The target is N-terminal methionine N(alpha)-acetyltransferase NatE, from Strongylidae.

Target sequence: MLARSLKKHVKQNGEKQFVEKGGQYWFMSLCNIDTSNIRSVKNLHAGVFPVQYSEAYFQKVQNNDLCAALVVDGECLGVVCCKFEIVGCSKFLYIMSLAVHPLYRCRGIGSRLLDFAINKAESHSVSTIRLHVQVGGIHSSVS

Starting minibinder: ERISIEEFLIYEAEEFLAFYLESDPRYEIKKVTSTLKKVGGKESFLVEFYLRRRGGGEEERPLKIVMSVPVEALLEEERRRRRQ

Predicted structure:
Amino acid sequence: MLARSLKKHVKQNGEKQFVEKGGQYWFMSLCNIDTSNIRSVKNLHAGVFPVQYSEAYFQKVQNNDLCAALVVDGECLGVVCCKFEIVGCSKFLYIMSLAVHPLYRCRGIGSRLLDFAINKAESHSVSTIRLHVQVGGIHSSVS
Amino acid sequence: ERISIEEFLIYEAEEFLAFYLESDPRYEIKKVTSTLKKVGGKESFLVEFYLRRRGGGEEERPLKIVMSVPVEALLEEERRRRRQ
Repeated sequence: MLARSLKKHVKQNGEKQFVEKGGQYWFMSLCNIDTSNIRSVKNLHAGVFPVQYSEAYFQKVQNNDLCAALVVDGECLGVVCCKFEIVGCSKFLYIMSLAVHPLYRCRGIGSRLLDFAINKAESHSVSTIRLHVQVGGIHSSVS
Repeated sequence: ERISIEEFLIYEAEEFLAFYLESDPRYEIKKVTSTLKKVGGKESFLVEFYLRRRGGGEEERPLKIVMSVPVEALLEEERRRRRQ
């Protein structure tokens, strides 16, 4: 019953609505970064990026509508943090960080995180997203 | 032999974006361009990706993703790879 029902949900939602962790399937739902998950978010940053992000950065991304994390069973599997910038007369969405847990790559998590940023840009009528690429890796980091 | 710094950049940027969009059928990369620009007195490559949502039945403006990579970071990475 349960296994059959889970397989049906995966098919109905199309491919990448669930992630497997600990022998279970979890619905991928992005959440705000807040005091309940900030430690797991910091752990992901420390594990993925070669530079340390400041405490001031982590204060800015908490309770922020332009930031989201995928937290499953208390562990952050992915994160995206954005801000709007205005240069001259042009408005851009800047991705300050974008990361996926190394053990959970190629599961559609990155696509969901980038889709979050794209949707934020579109909802604010912004057609340009900017980020800095960390050479030698597949991560976005604050410059 | 040696690959050019620009060829290396384009390869890295394409892999980066493809990693994040690999399994998402909703988006299509239409065009990729690169330019060299000074930002704050330092040279950076700007790689521009033009995306379109697949199956858009209406006129949709393409979304542009701009990736900025400092030239010095590329040179450091090239030196690191040569040591290995």

All structures and binding effects described here are computed, and none has been measured.

## Candidate 1: Y20V

Q: What does Y20V do in the binder's first helix?

A: Predicted affinity decreases. Y20 lies against target L98 and G110 and hydrogen-bonds to the backbone of L98 and I138. Valine is short, has no hydroxyl and is less suited to helices, any of which may contribute. No reliable pose emerges, and the starting sequence remains the working design.

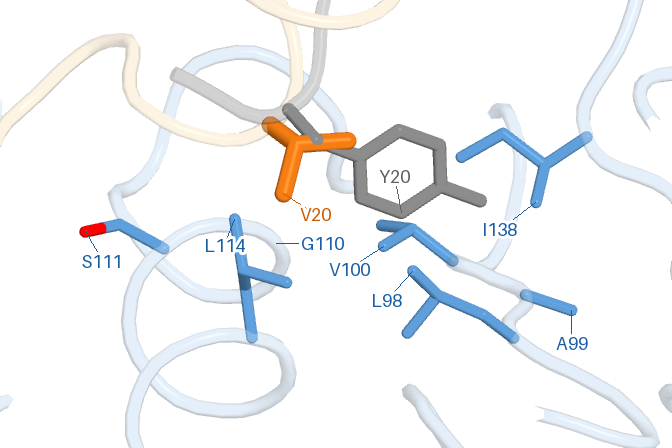
Y20V near target L98, G110 and I138, with the old side chain gray, the new one orange and target residues blue. In every panel, a dashed line is a polar contact in that particular model; the text follows the consensus of the predictions, so the two can differ.

## Candidate 2: Y20S

Q: How does Y20S compare with the working design?

A: It is predicted to be neutral. The ring's contacts disappear, leaving a backbone hydrogen bond to target S111. The binder shifts: its V69 meets target V133, while its F19 and Y27 lose contacts. The new pose may compensate for the missing ring, but Y20 stays.

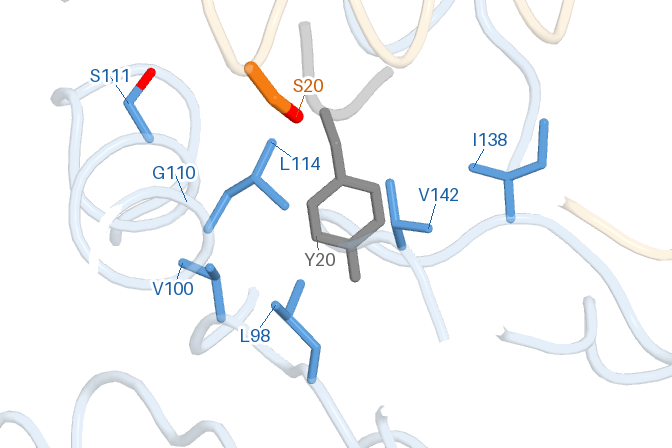
Y20S near target L98, G110 and S111.

## Candidate 3: I65K

Q: What happens with I65K in the binder's third strand?

A: The result is a large predicted loss, with no dependable pose. I65 only grazes target I129 and L131, but these are hydrophobic neighbors, and a charge probably fits poorly beside them. Isoleucine may also support the binder's own fold.

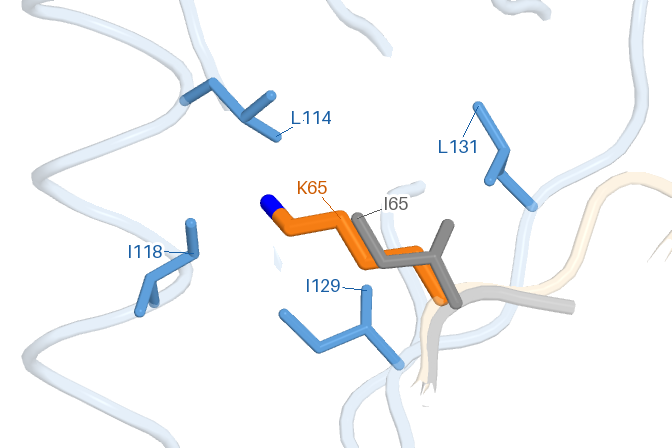
I65K overlaid on the earlier pose, near target I129 and L131.

## Candidate 4: L63D

Q: What is the effect of L63D in the same strand?

A: Computed binding goes down sharply. L63 nestles against target I118, S127 and I129. Aspartate puts a short, charged side chain on this largely nonpolar patch, which likely explains why the complex cannot be modelled with confidence.

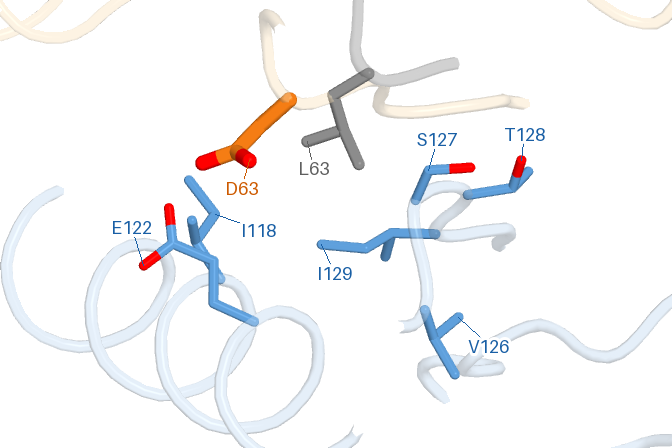
L63D near target I118, S127 and I129.

## Candidate 5: V69S

Q: How does V69S fare further along that strand?

A: It outperforms the working design in silico. Valine and serine both just brush target V133 and V135, and the neighboring binder residue S68 loses its contact with target H132. These contacts do not explain the gain. V69S joins the working design.

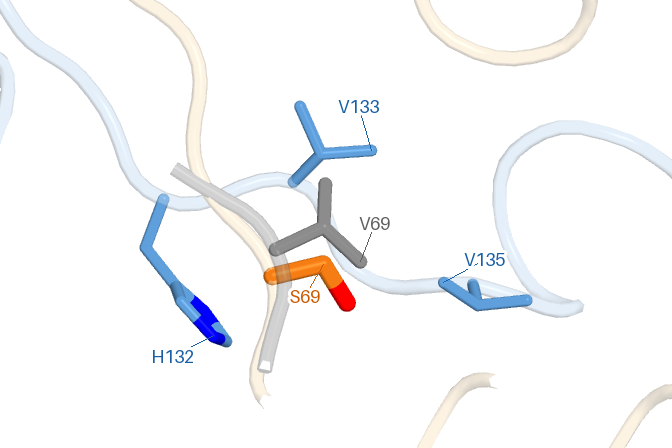
V69S near target H132, V133 and V135.

## Candidate 6: Y20A

Q: With S69 in place, what does Y20A do?

A: It is predicted to be deleterious. The hydrogen bond to the backbone of target L98 goes, as does the packing on L98 and G110. In a shifted pose, alanine touches target L114, while binder F19 and R26 reach target C106 and N119. These additions apparently fall short, though the contacts do not show why serine fared better.

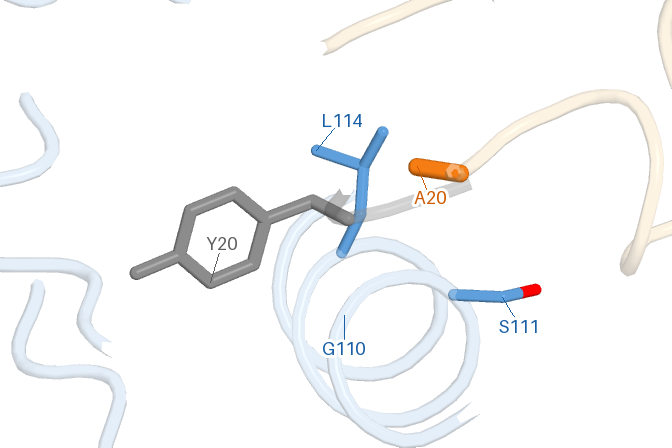
Y20A near target G110, S111 and L114, with the old binder overlaid on the new pose.

## Candidate 7: R53E

Q: What follows from R53E, a charge reversal in the binder's second strand?

A: Computed binding is essentially unchanged. R53 forms a salt bridge with target E122 and a hydrogen bond with N119. Glutamate gives up both and sits near the like charge of E122. The pose shifts and binder F19 picks up target V100, which may offset the cost. The working design keeps R53.

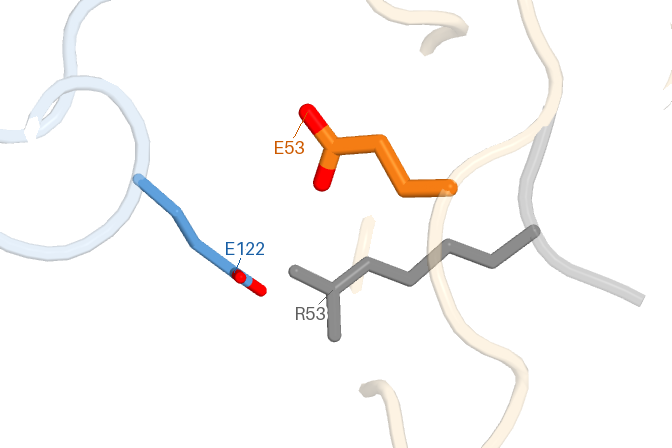
R53E near target E122, with the old binder overlaid on the new pose.

## Candidate 8: E77R

Q: And E77R, a charge reversal in the binder's second helix?

A: This one underperforms in silico. E77 rests on target V135, and arginine keeps that contact while also reaching G136. Touching more of the target brings no benefit here, and the contacts leave the decline unexplained.

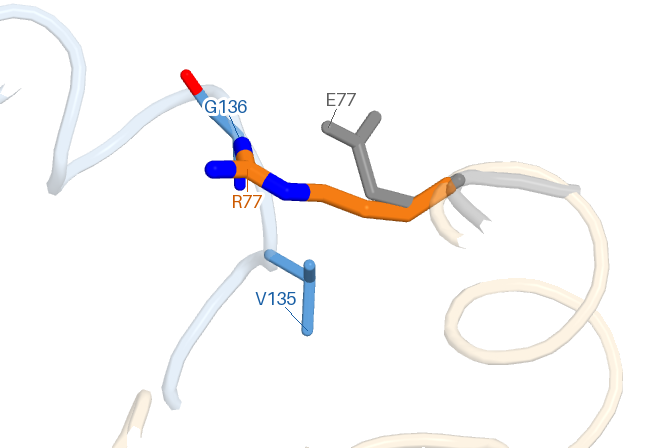
E77R near target V135 and G136, with the old binder overlaid on the new pose.

## Candidate 9: S68I

Q: What does S68I do in the third strand?

A: Predicted affinity increases substantially. S68 pairs with target L131 and V133 through backbone hydrogen bonds alone. Isoleucine keeps those bonds and adds packing against target R130, L131 and H132. Its branched side chain favors strands, so it plausibly steadies the pairing while covering more surface. Elsewhere, binder F19, E22 and R53 gain contacts with target V100, S111 and I118, respectively. S68I is carried forward alongside V69S.

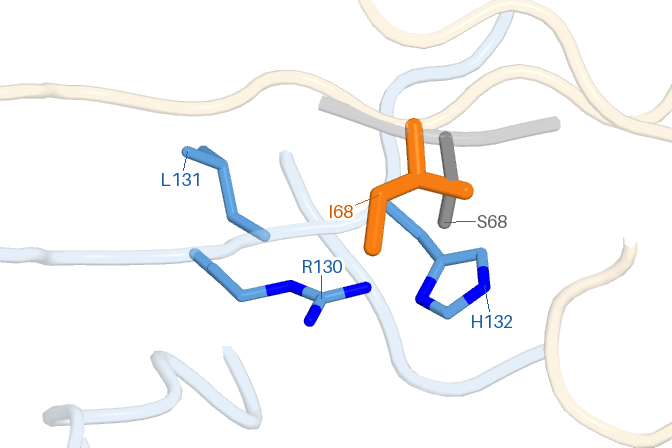
S68I near target R130, L131 and H132.

## Candidate 10: I65Y

Q: How does the design respond to I65Y?

A: Computed binding drops steeply, and no trustworthy pose is found. Tyrosine is uncharged, so charge alone cannot explain both results at this position. Despite its light contact with target I129 and L131, the site seems to need something compact and nonpolar.

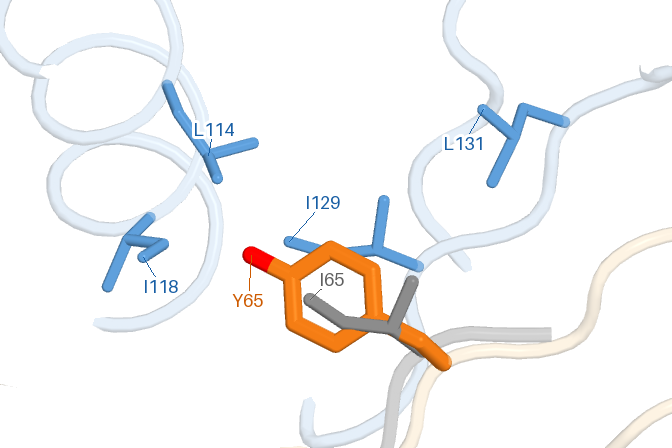
I65Y near target L114, I118, I129 and L131.

## Candidate 11: E77Q

Q: What comes of removing a charge with E77Q?

A: A predicted loss. Glutamine still rests on target V135. Binder L63 gains contact with target S127, but binder Y20 and R53 lose their packing on I138 and I118. Since arginine also underperforms, the negative charge may be useful, although no salt bridge to the target accounts for it.

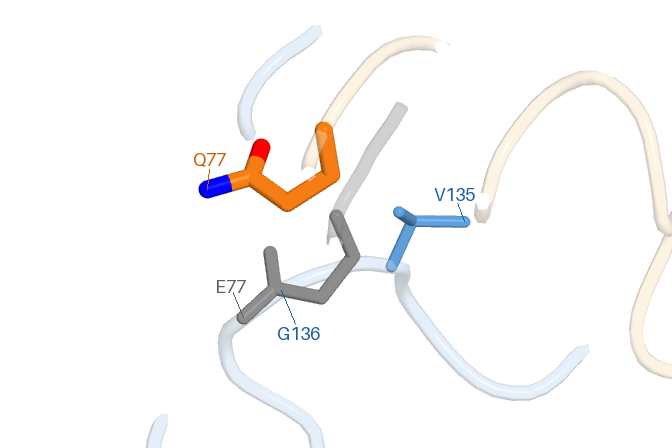
E77Q near target V135 and G136, with the old binder overlaid on the new pose.

## Candidate 12: Y27W

Q: What does Y27W change in the binder's first strand?

A: It is predicted to be beneficial. Y27 hydrogen-bonds to target D115 and leans on I118, and tryptophan retains only the I118 contact. Binder R53 loses its contacts with target D115, I118 and N119, while binder Y20 regains a hydrogen bond to the backbone of target L98. The broader ring may cover I118 well enough to outweigh the lost polar bonds. Y27W enters the working design.

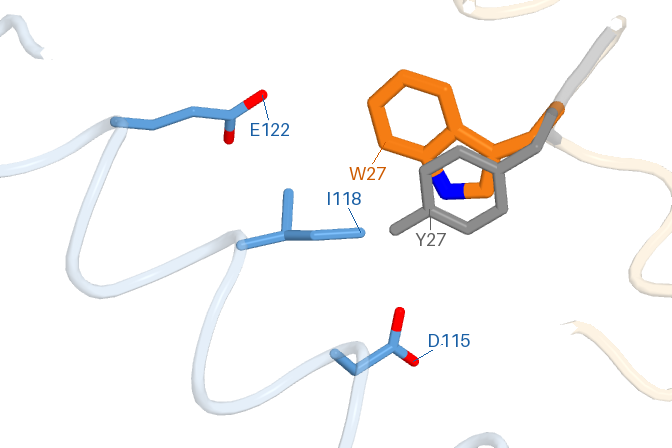
Y27W near target D115, I118 and E122.

## Candidate 13: Y20A

Q: How does Y20A behave now that I68 and W27 are present?

A: Predicted affinity decreases markedly. Y20 now packs against target L98, G110, L114 and I138 and bonds to the backbone of L98 and I138. Alanine holds on to just S111 and L114. As the pose shifts, binder E12 lets go of target V135 and G136, and binder F16 leaves V133. Serine was tolerated in the starting design, so dependence on the ring may vary with the surrounding sequence and pose.

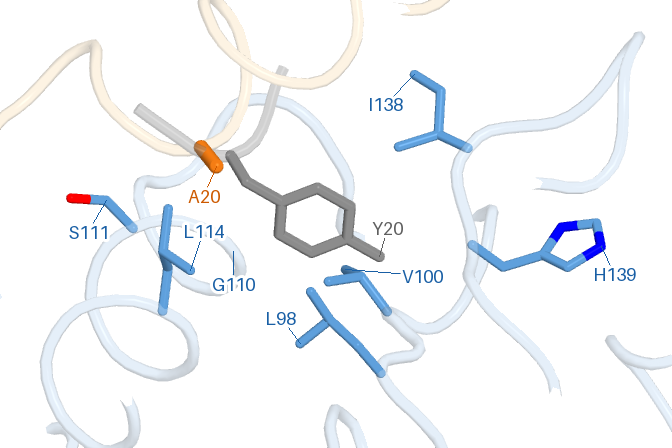
Y20A near target L98, G110, L114 and I138.

## Candidate 14: L17Q

Q: What is the outcome of L17Q in the first helix?

A: It brings a large predicted loss. Neither side chain makes lasting contact with the target, yet the pose moves. Binder E12 loses target V135 and G136, and binder F16 loses L98, despite new contacts from binder F19 and Y20. Leucine may hold this helix in place within the binder, a job that polar glutamine would do poorly.

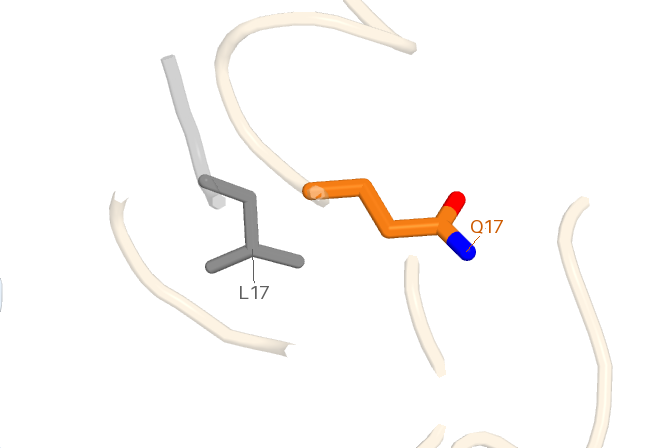
L17Q with the old binder overlaid on the new pose and no target residue close enough to draw.

## Candidate 15: K64P

Q: What happens when K64P puts proline in the third strand?

A: It is predicted to be strongly deleterious, with no credible pose. K64 makes backbone hydrogen bonds with target S127 and I129 and lies against T128. Proline lacks a backbone NH and restricts the chain's shape, so it probably disrupts the strand pairing.

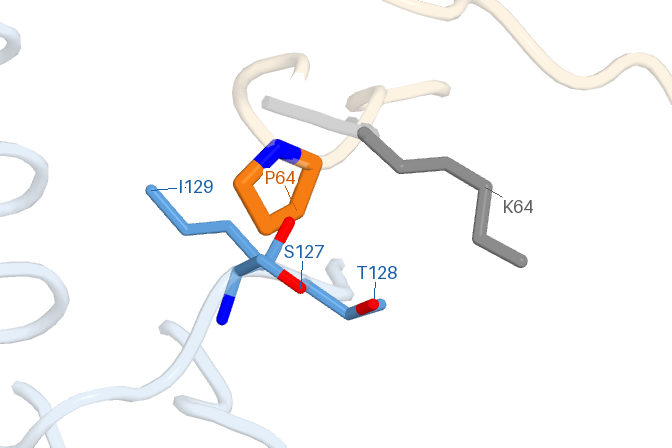
K64P overlaid on the earlier pose, near target S127, T128 and I129.

## Candidate 16: K64F

Q: How does K64F perform at the same position?

A: Computed binding goes down. Phenylalanine preserves both the backbone bonds to target S127 and I129 and the packing on T128. The contacts offer no explanation, though flexible, charged lysine may suit these polar neighbors better than a ring does.

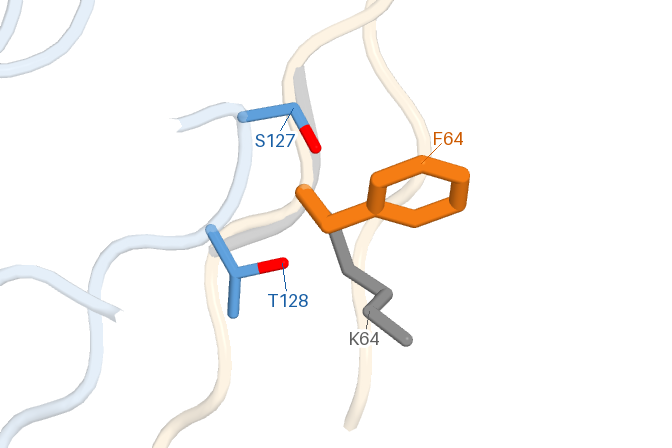
K64F near target S127 and T128.

## Candidate 17: K64Y

Q: What about K64Y, a ring with a hydroxyl?

A: It also underperforms in silico. Tyrosine maintains lysine's contacts and adds packing on target S127. Taken together, the substitutions here suggest that an intact backbone pairing matters most, with lysine preferred over aromatic side chains.

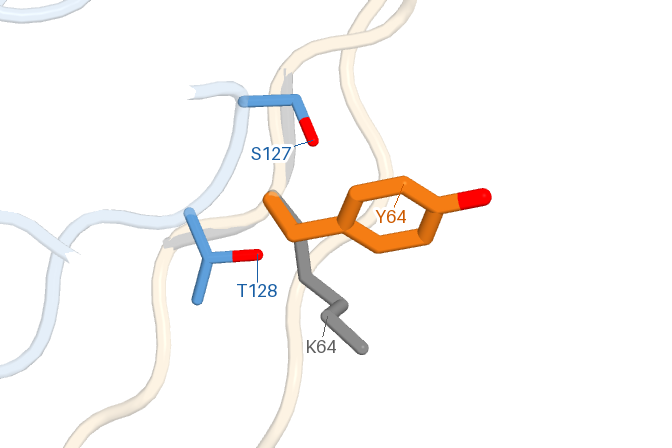
K64Y near target S127 and T128.

## Candidate 18: E22M

Q: What does E22M do in the loop after the first helix?

A: Predicted affinity decreases. E22 hydrogen-bonds to the backbone of target G108, G110 and S111, at the start of a helix, where exposed NH groups tend to welcome a negative charge. Methionine cannot replace that network and only skims target C106, which likely accounts for the loss.

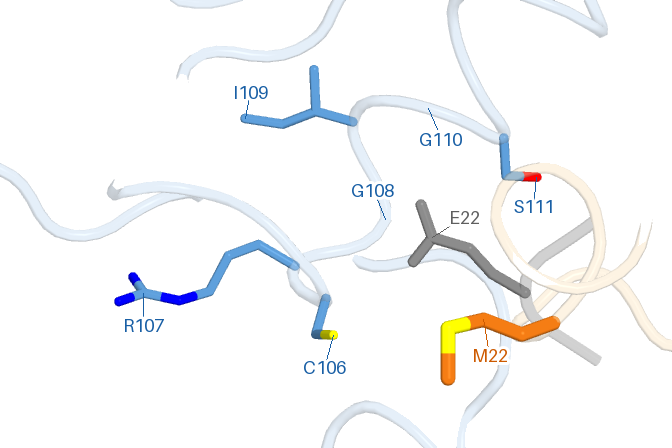
E22M near target C106, G108, G110 and S111.

## The resulting design

The best design carries Y27W, S68I and V69S. It far outperforms the starting design in silico, and its interface is predicted with confidence.

Final sequence: ERISIEEFLIYEAEEFLAFYLESDPRWEIKKVTSTLKKVGGKESFLVEFYLRRRGGGEEERPLKIVMISPVEALLEEERRRRRQ

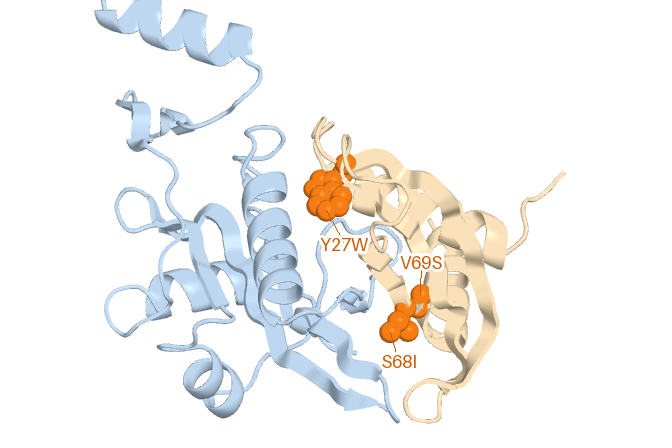
The final complex, with the target pale blue, the binder pale orange and the side chains of Y27W, S68I and V69S as orange spheres.

## What this target wants

The predictions favor a binder strand that pairs with target residues S127 to V133 through the backbone of binder positions 64, 66 and 68. Along it, they favor leucine at 63, lysine at 64, compact nonpolar isoleucine at 65, and isoleucine at 68 to cover target R130 and H132. Serine is preferred to valine at 69, for unclear reasons.

The binder's first helix supplies aromatic packing through F16, F19 and Y20 around target L98, V100 and I138, although Y20 is the only one of these varied. The predictions also favor leucine at 17, apparently as internal support, glutamate at 22 against the start of the target helix, tryptophan at 27 over target I118, and glutamate at 77. The salt bridge from binder R53 to target E122 appears dispensable, at least in the earlier design where it was tested.

The computed results argue against aspartate at 63, proline or aromatic rings at 64, lysine or tyrosine at 65, glutamine at 17, valine or alanine at 20, methionine at 22, and arginine or glutamine at 77. They also counsel care with positions such as 17 and 65, where a residue that makes little contact with the target can still matter greatly.